Mutating a nanobody against a calponin-homology domain

A leucine sits in a loop of the target, a calponin-homology (CH) domain-containing protein from Euteleostomi, and the starting nanobody surrounds it with side chains from its framework, CDR2 and CDR3. All the structures and binding effects described here come from computer prediction, and none from a laboratory measurement.

Target sequence: MLLDWCRAKTRGYEHVDIQNFSSSWSDGMAFCALVHHFFPEAFDYSQLSPQDRRRNFEVAFSAAETHAECPQLLDVEDMVRMKEPDWKCVYTYIQEFYRCLVQKGLVKTKKS

Starting nanobody: EVQLVESGGGLVQAGGSLRLSCVASGITVSDSPLAWYRQPPGNERDWVATILYGRLYYADSVKGRFTVSRDNAKNTLYLQMNSLEPEDTATYYCWDYENQIWGQGTLVTVSS

Predicted complex (target, then binder):
């Protein structure tokens, strides 16, 4: 459900193949791709590299906070320090990002 | 069935303090990512604070004035609000990220 949504919104983005809420997000590219899908003017995705994990997290979380008003519920230093992020923390962040997008009218729910 | 019930709202003068409670049933507060949001009259809900697996996050507008805590024995999340300002006037809601459930809200009015 949420995982499928993430895959659909990041289709075609280089370096991204979302399969879970843990290892697929470890280099930060998935966060960048998802945010860029909704805010393509916020940053240049083609300038990002999977190896620059700190920058990727900073870019994605900053853009999400600025453009979606999504609070930064993941610490960049924790994400960089860990080889693989805690799936529960990533899941919660992505749920919040989704909720913020719905509130801004950028994602439509079939029931609402 | 998951329920969140907020209480503790009321009328308070600027500079005053108030503590809100969110009593949970159907979940365990210590195991759940939970948040406080507020909805000022005529506006959308704004994020206030989150407790995410032992980490606390606060909106810039409330940092240093509001404190989240919990009482696991009472399965209750608290929001201690100090140095209240008229701009803090809102209905305050407890939010459960995992179950996507809001409480019914408790009104806080801060008079100048």
């Amino acid at each position: 459900m949420l995982l499928d949504w993430c895959r659909a919104k990041t289709r075609g983005y280089e370096h991204v193949d979302i399969q879970n809420f843990s290892s697929s997000w470890s280099d930060g590219m998935a966060f960048c791709a998802l945010v860029h899908h909704f805010f393509p003017e916020a940053f240049d995705y083609s300038q990002l590299s999977p190896q620059d994990r700190r920058r990727n997290f900073e870019v994605a979380f900053s853009a999400a906070e600025t453009h979606a008003e999504c609070p930064q519920l993941l610490d960049v230093e924790d994400m960089v320090r860990m080889k693989e992020p805690d799936w529960k923390c990533v899941y919660t962040y992505i749920q919040e990002f989704y909720r913020c997008l719905v509130q801004k009218g950028l994602v439509k729910t079939k029931k609402s | 069935e998951v329920q969140l019930v907020e209480s503790g709202g009321g009328l308070v003068q600027a500079g005053g303090s108030l503590r809100l409670s969110c009593v949970a049933s159907g979940i365990t507060v210590s195991d759940s990512p939970l948040a406080w949001y507020r909805q000022p009259p005529g506006n959308e809900r704004d994020w206030v604070a989150t407790i995410l697996y032992g980490r606390l996050y606060y909106a810039d507008s409330v940092k240093g004035r509001f404190t989240v805590s919990r009482d696991n024995a009472k399965n209750t999340l608290y929001l201690q609000m100090n140095s209240l300002e008229p701009e803090d006037t809102a209905t305050y809601y407890c939010w459960d990220y995992e179950n996507q459930i809001w409480g019914q809200g408790t009104l806080v009015t801060v008079s100048s």

Residues are numbered sequentially along each chain, with no antibody numbering scheme. The target's leucine is Leu73, contacted by the binder's Trp47, Thr50, Tyr57 and Tyr97. The site extends over the nearby Asp78 and a helical face running from Lys88 to Gln103. Each candidate carries mutations in the binder and is compared with the template, the best design so far.

Introduced into the starting design, Y57K+Q100V produces a predicted gain in binding. In CDR2, Tyr57 packs on the target's Leu73 and hydrogen-bonds to its backbone. Lysine gives up that bond but keeps the packing and forms a salt bridge with the target's Asp75. Position 100 only grazes the target either way. Elsewhere, the binder's Asp31 and Pro33 engage the target's Lys88, and the binder's Tyr53 hydrogen-bonds to Asp86. The salt bridge is a plausible cause, though neither mutation is tested alone. This candidate becomes the template.

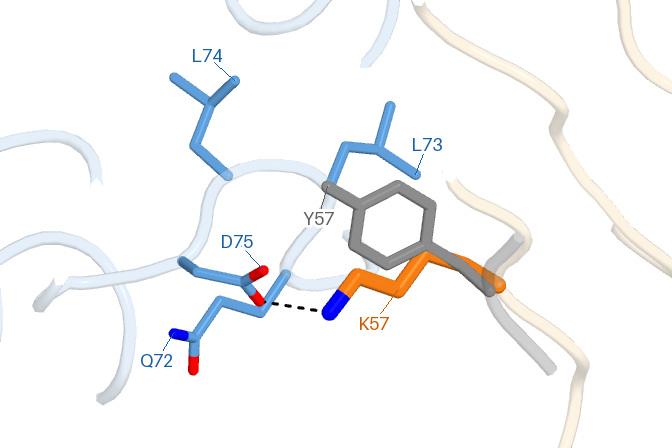
Y57K beside the target's Gln72, Leu73, Leu74 and Asp75, with the old side chain gray, the new one orange and target residues blue. These views use one predicted model apiece and draw its polar contacts as dashes; the text counts only contacts that most of the models share.

Our model suggests that R55Y+W95F hinders recognition of the target. Arg55 in CDR2 forms salt bridges with the target's Asp75 and Asp78, whereas tyrosine only brushes Met82. In CDR3, Phe95 packs on the target's Arg99, but the binder's Tyr37 stops doing so. Removing a positive charge from an acidic patch probably costs binding, although both mutations may contribute. The template stays.

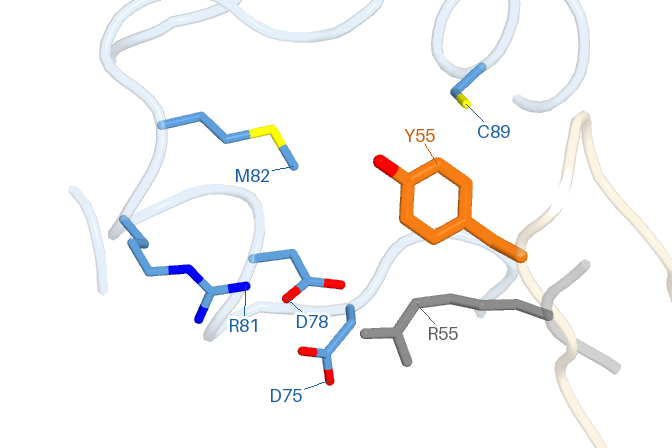
R55Y with the target's Asp75, Asp78, Arg81, Met82 and Cys89.

Here's what K57N+E98Q does to this binder: it lowers predicted affinity. Asn57 hydrogen-bonds to the backbone of the target's Gln72 and rests against Asp75, but lacks lysine's salt bridge and its packing on Leu73. In CDR3, Glu98 pairs with the target's Lys88, while glutamine finds no lasting contact. Either loss could explain the result, and neither mutation is kept.

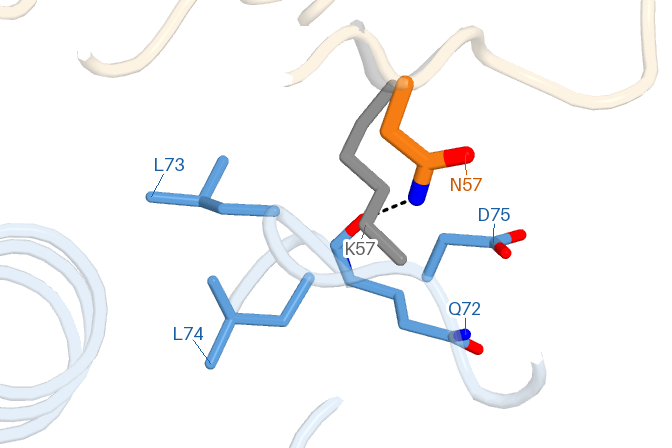
K57N with the target's Gln72 to Asp75, the old binder laid onto the new pose.

Placed in the template, T50S produces a large loss in predicted binding. Thr50 in CDR2 packs on the target's Leu73, and serine, one methyl group smaller, hardly reaches it. The binder's Asp31 and Pro33 also lose their contacts with the target's helix. That methyl group may help seat the whole nanobody, so threonine stays.

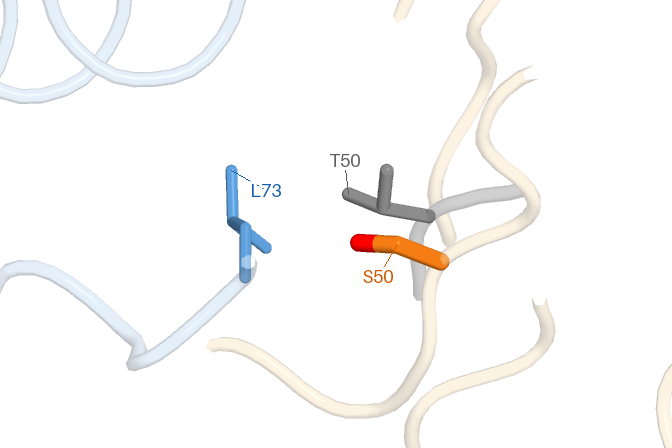
T50S beside the target's Leu73.

The model suggests that T50L weakens recognition. Leucine packs on the target's Leu73 just as threonine does, so the contacts do not explain the decline. With both a smaller and a larger side chain faring worse, the position appears to suit threonine's compact, branched shape.

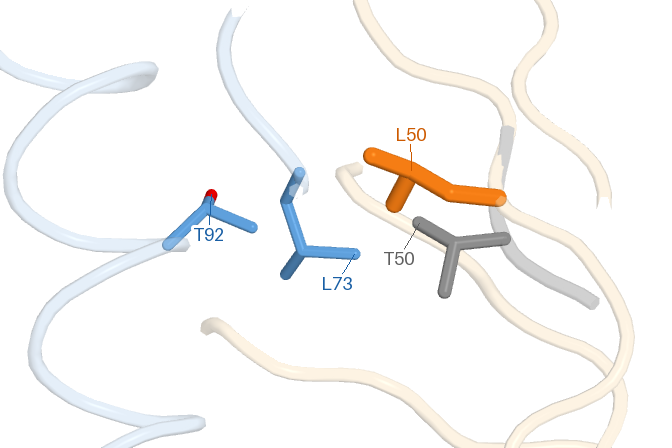
T50L with the target's Leu73 and Thr92.

As for P33I, it lowers expected affinity. Isoleucine preserves the packing of this CDR1 position on the target's Lys88 and Thr92, but neighbors suffer. The binder's Asp31 loses its backbone hydrogen bond to Lys88, and its Leu52 and Tyr97 lose some packing on the helix. Proline's rigid ring may hold the loop in a useful shape, and it is retained.

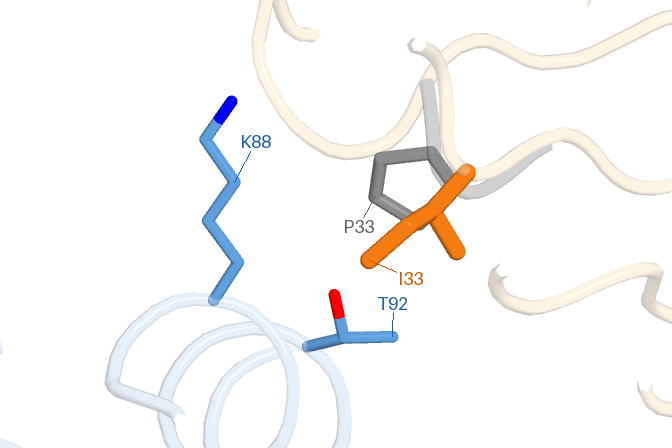
P33I with the target's Lys88 and Thr92.

Introduced into the template, Y97I+V100S produces a steep loss in predicted binding. Tyr97 in CDR3 spans the site, packing on the target's Leu73 in the loop and Thr92, Gln95 and Glu96 in the helix, while Val100 is peripheral. The model cannot place the mutant with confidence, so there are no new contacts to read. Losing the broad aromatic ring is the likelier cause, and the pair is discarded.

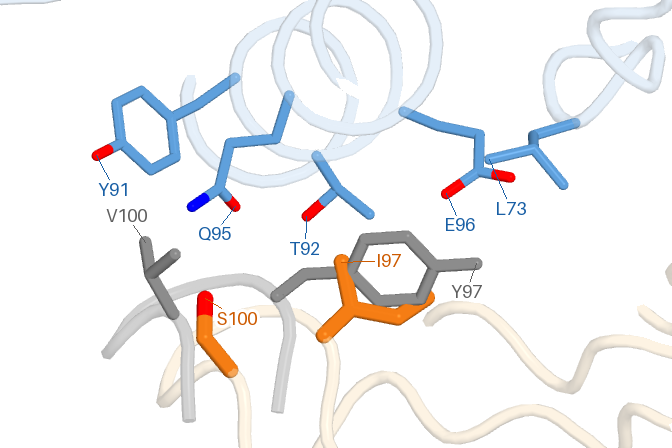
Y97I+V100S with the target's Leu73, Tyr91, Thr92, Gln95 and Glu96.

Our model suggests that L52W+K57Q severely hinders recognition. Leu52 in CDR2 lies against the target's Cys89 and Thr92, where tryptophan may be too bulky, and glutamine cannot reproduce the salt bridge from the binder's Lys57 to Asp75. No reliable binding arrangement emerges, so both explanations remain conjecture. The template is unchanged.

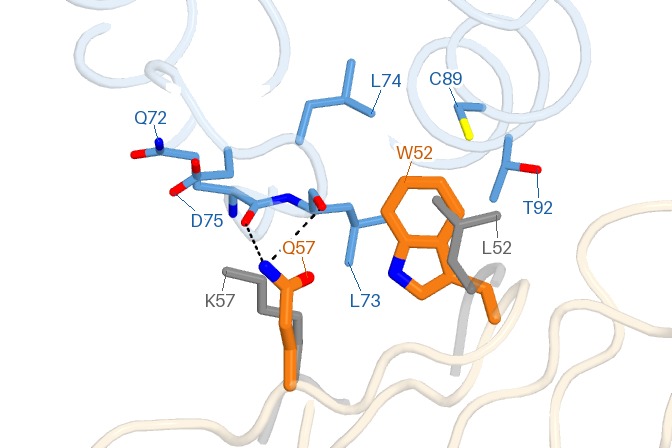
L52W+K57Q with the target's Gln72 to Asp75, Cys89 and Thr92.

Here's what G54D+R55K does: it raises predicted affinity. Lys55 keeps arginine's salt bridges with the target's Asp75 and Asp78, and position 54 has no stable target contact before or after. The binder's Leu52 gains packing on the target's Lys88 as Pro33 loses it. These small shifts do not clearly account for the gain, and neither mutation can take sole credit. Both enter the template.

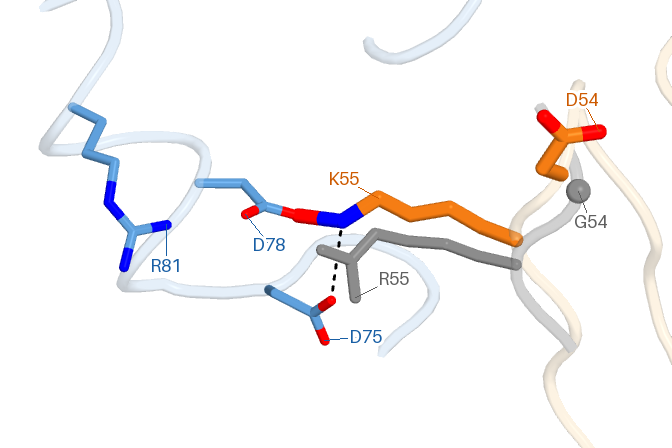
G54D+R55K near the target's Asp75, Asp78 and Arg81.

Added to this template, P33V+Y53F produces a predicted loss in binding. Valine packs on the target's Thr92 as proline does. Phe53 in CDR2 still lies against the target's Asp86, Lys88 and Cys89, but without a hydroxyl it cannot hydrogen-bond to Asp86. Polar contacts from the binder's Tyr97 and Glu98 also disappear. The missing hydroxyl, a less rigid CDR1 or both may be responsible, and neither mutation is kept.

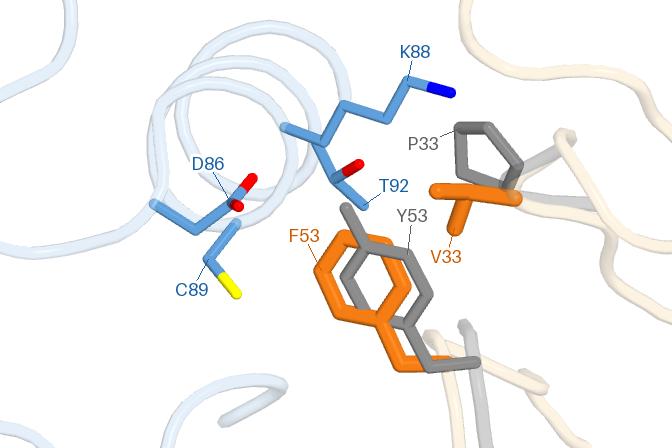
P33V+Y53F with the target's Asp86, Lys88, Cys89 and Thr92.

The model suggests that D31R+Y97R greatly impairs recognition. In the template, Asp31 makes a backbone hydrogen bond to the target's Lys88, and Tyr97 packs along the helix while hydrogen-bonding to Glu96 and the backbone of Gln95. The mutant has no trustworthy placement on the target. Arginine might seem a good partner for the target's Glu96, but it probably cannot replace the ring's packing. The pair is dropped.

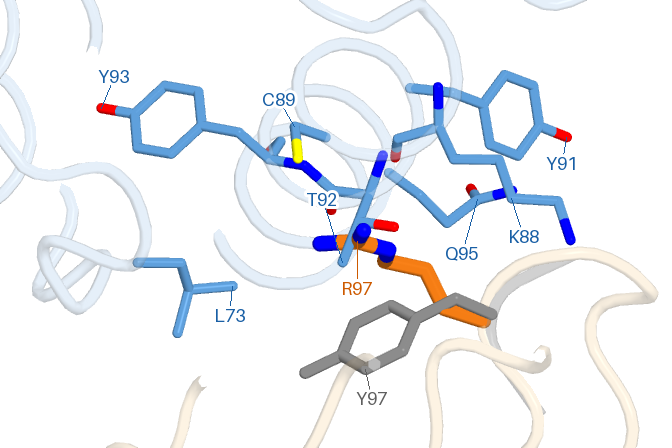
Y97R among the target's Leu73, Lys88, Tyr91, Thr92 and Gln95, the variant laid onto the earlier design's pose.

Here's what E98I does to the binder: it raises computed affinity. Glutamate's salt bridge with the target's Lys88 gives way to isoleucine packing on Trp87 and Tyr91. An exposed salt bridge often contributes little because water competes for the charges, and covering aromatic surface appears to be worth more here. This also suggests that Gln98 earlier lacked any useful contact, rather than an essential charge. Ile98 joins the template.

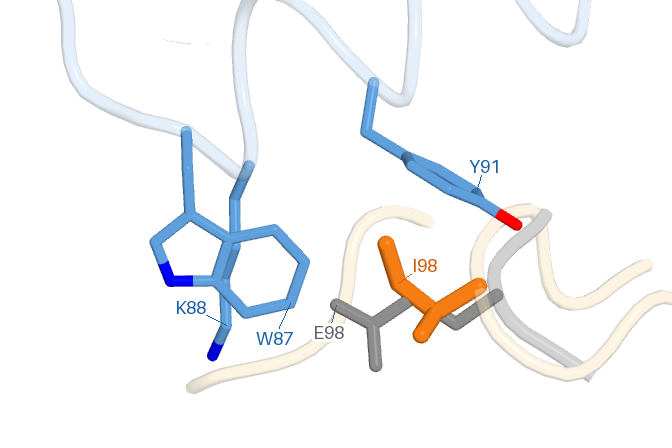
E98I with the target's Trp87, Lys88 and Tyr91.

Introduced into the new template, D31L produces essentially no change in predicted binding. The hydrogen bond to the target's Lys88 survives, as expected for a contact made through the backbone. The side chain seems to matter little, and Asp31 stays.

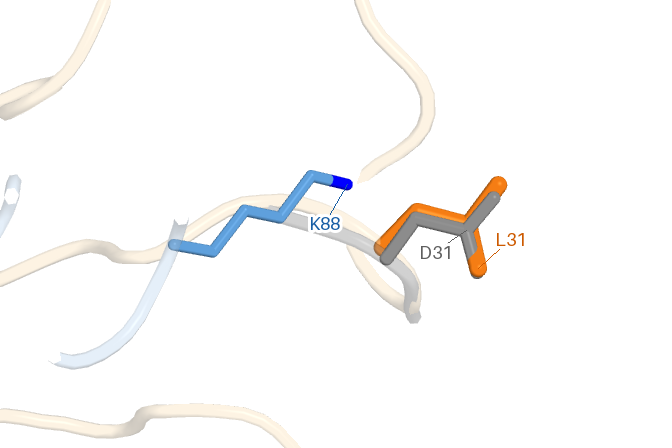
D31L beside the target's Lys88.

Our model suggests that D31K+L52N hinders recognition. Lys31 also keeps the backbone bond to the target's Lys88. Asn52, however, only skims the target's Cys89 and Thr92, where leucine packs. Since position 31 tolerates leucine, suspicion falls mainly on the polar replacement at 52, though a positive charge near the target's Lys88 could also hurt. The template stands.

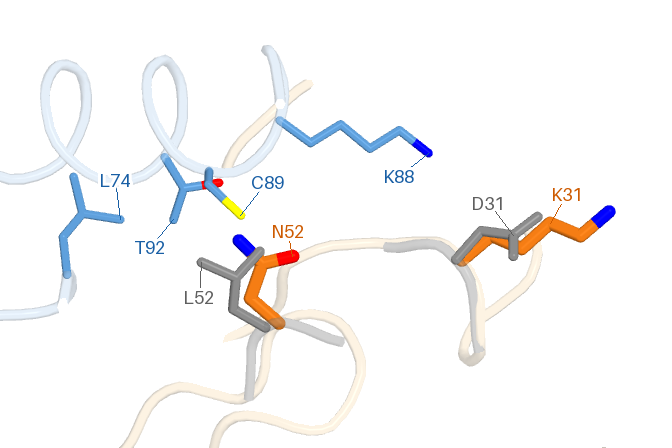
D31K+L52N with the target's Leu74, Lys88, Cys89 and Thr92.

With L52A+I98L, predicted affinity falls sharply. Alanine is too short to keep leucine's contact with the target's Cys89 and Thr92. Leu98 still packs on the target's Tyr91 but trades Trp87 for Lys88. The binder's Tyr53 also lets go of Asp86, and Asp31 loses its backbone bond. A gap at position 52 may loosen this whole region, but the effects of the mutations cannot be separated. Both are rejected.

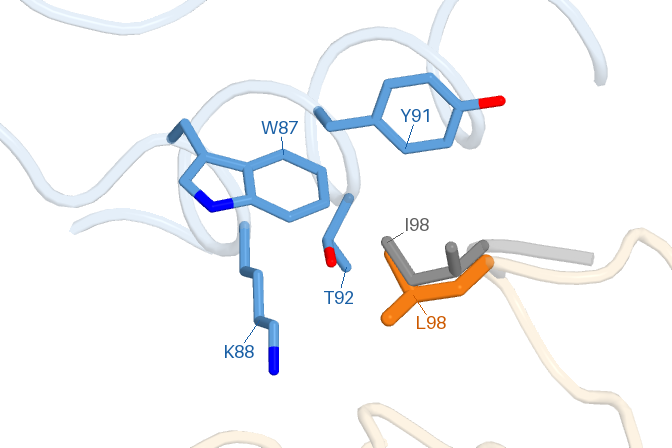
I98L with the target's Trp87, Lys88, Tyr91 and Thr92.

Placed in the template, Y97H produces a loss in predicted binding. Histidine still packs on the target's Thr92 and Glu96, but no longer on Leu73 or Gln95, and tyrosine's hydrogen bonds are gone. The binder's Ile98 also slips off the target's Trp87. The smaller ring seems to do only part of tyrosine's job, so Tyr97 stays.

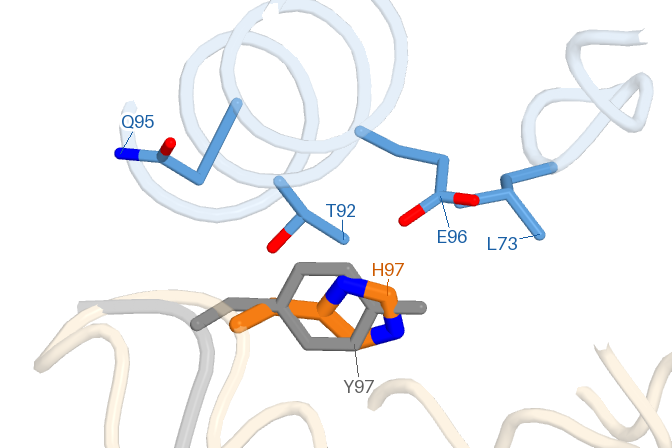
Y97H with the target's Leu73, Thr92, Gln95 and Glu96.

The model suggests that Y97K badly hinders recognition. Tyrosine's packing and hydrogen bonds give way to a complex too uncertain to interpret. As a single mutation, this supports the inference from the isoleucine and arginine candidates that the position needs a broad ring, and that a charge complementary to the target's Glu96 is no substitute. The template is retained.

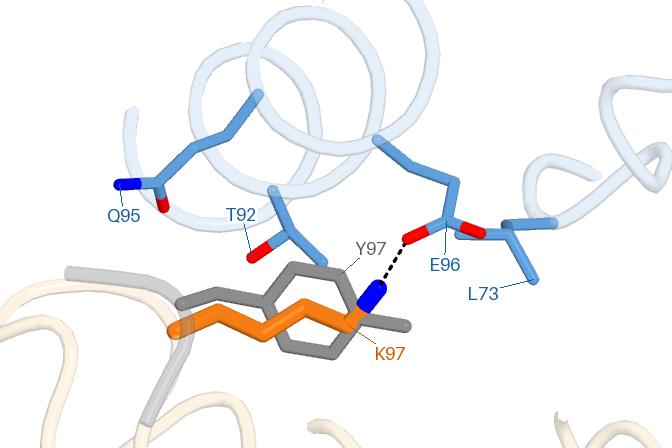
Y97K with the target's Leu73, Thr92, Gln95 and Glu96.

The best design carries G54D+R55K+Y57K+E98I+Q100V. It is predicted to bind far better than the starting nanobody, and its interface is modelled with confidence.

Final nanobody: EVQLVESGGGLVQAGGSLRLSCVASGITVSDSPLAWYRQPPGNERDWVATILYDKLKYADSVKGRFTVSRDNAKNTLYLQMNSLEPEDTATYYCWDYINVIWGQGTLVTVSS

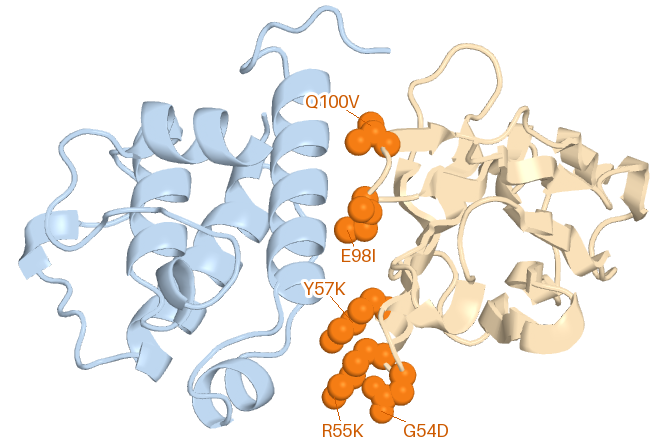
The whole final complex, with the target pale blue, the binder pale orange and side chains that differ from the start as orange spheres.

Against this target, the predictions favor a closely fitted core, with tyrosine at binder position 97 reaching from the target's Leu73 to its helix, and threonine at 50 against Leu73. They favor a medium-sized hydrophobic side chain, leucine, at 52 against the target's Cys89 and Thr92, and proline at 33, although the evidence for 52 comes only from paired mutations. The binder's Trp47 on the loop, and Tyr37 and Glu44 along the helix, also contact the target but are never varied.

Around that core, the favored design places lysines at 55 and 57 toward the target's acidic Asp75 and Asp78, a tyrosine hydroxyl at 53 toward Asp86, and isoleucine at 98 on Trp87 and Tyr91. Position 31 works through its backbone and leaves some freedom. The predictions argue against replacing the binder's Tyr97 with a smaller or charged residue, resizing positions 50 or 52, making 52 polar, or removing the positive charges that face the acidic patch.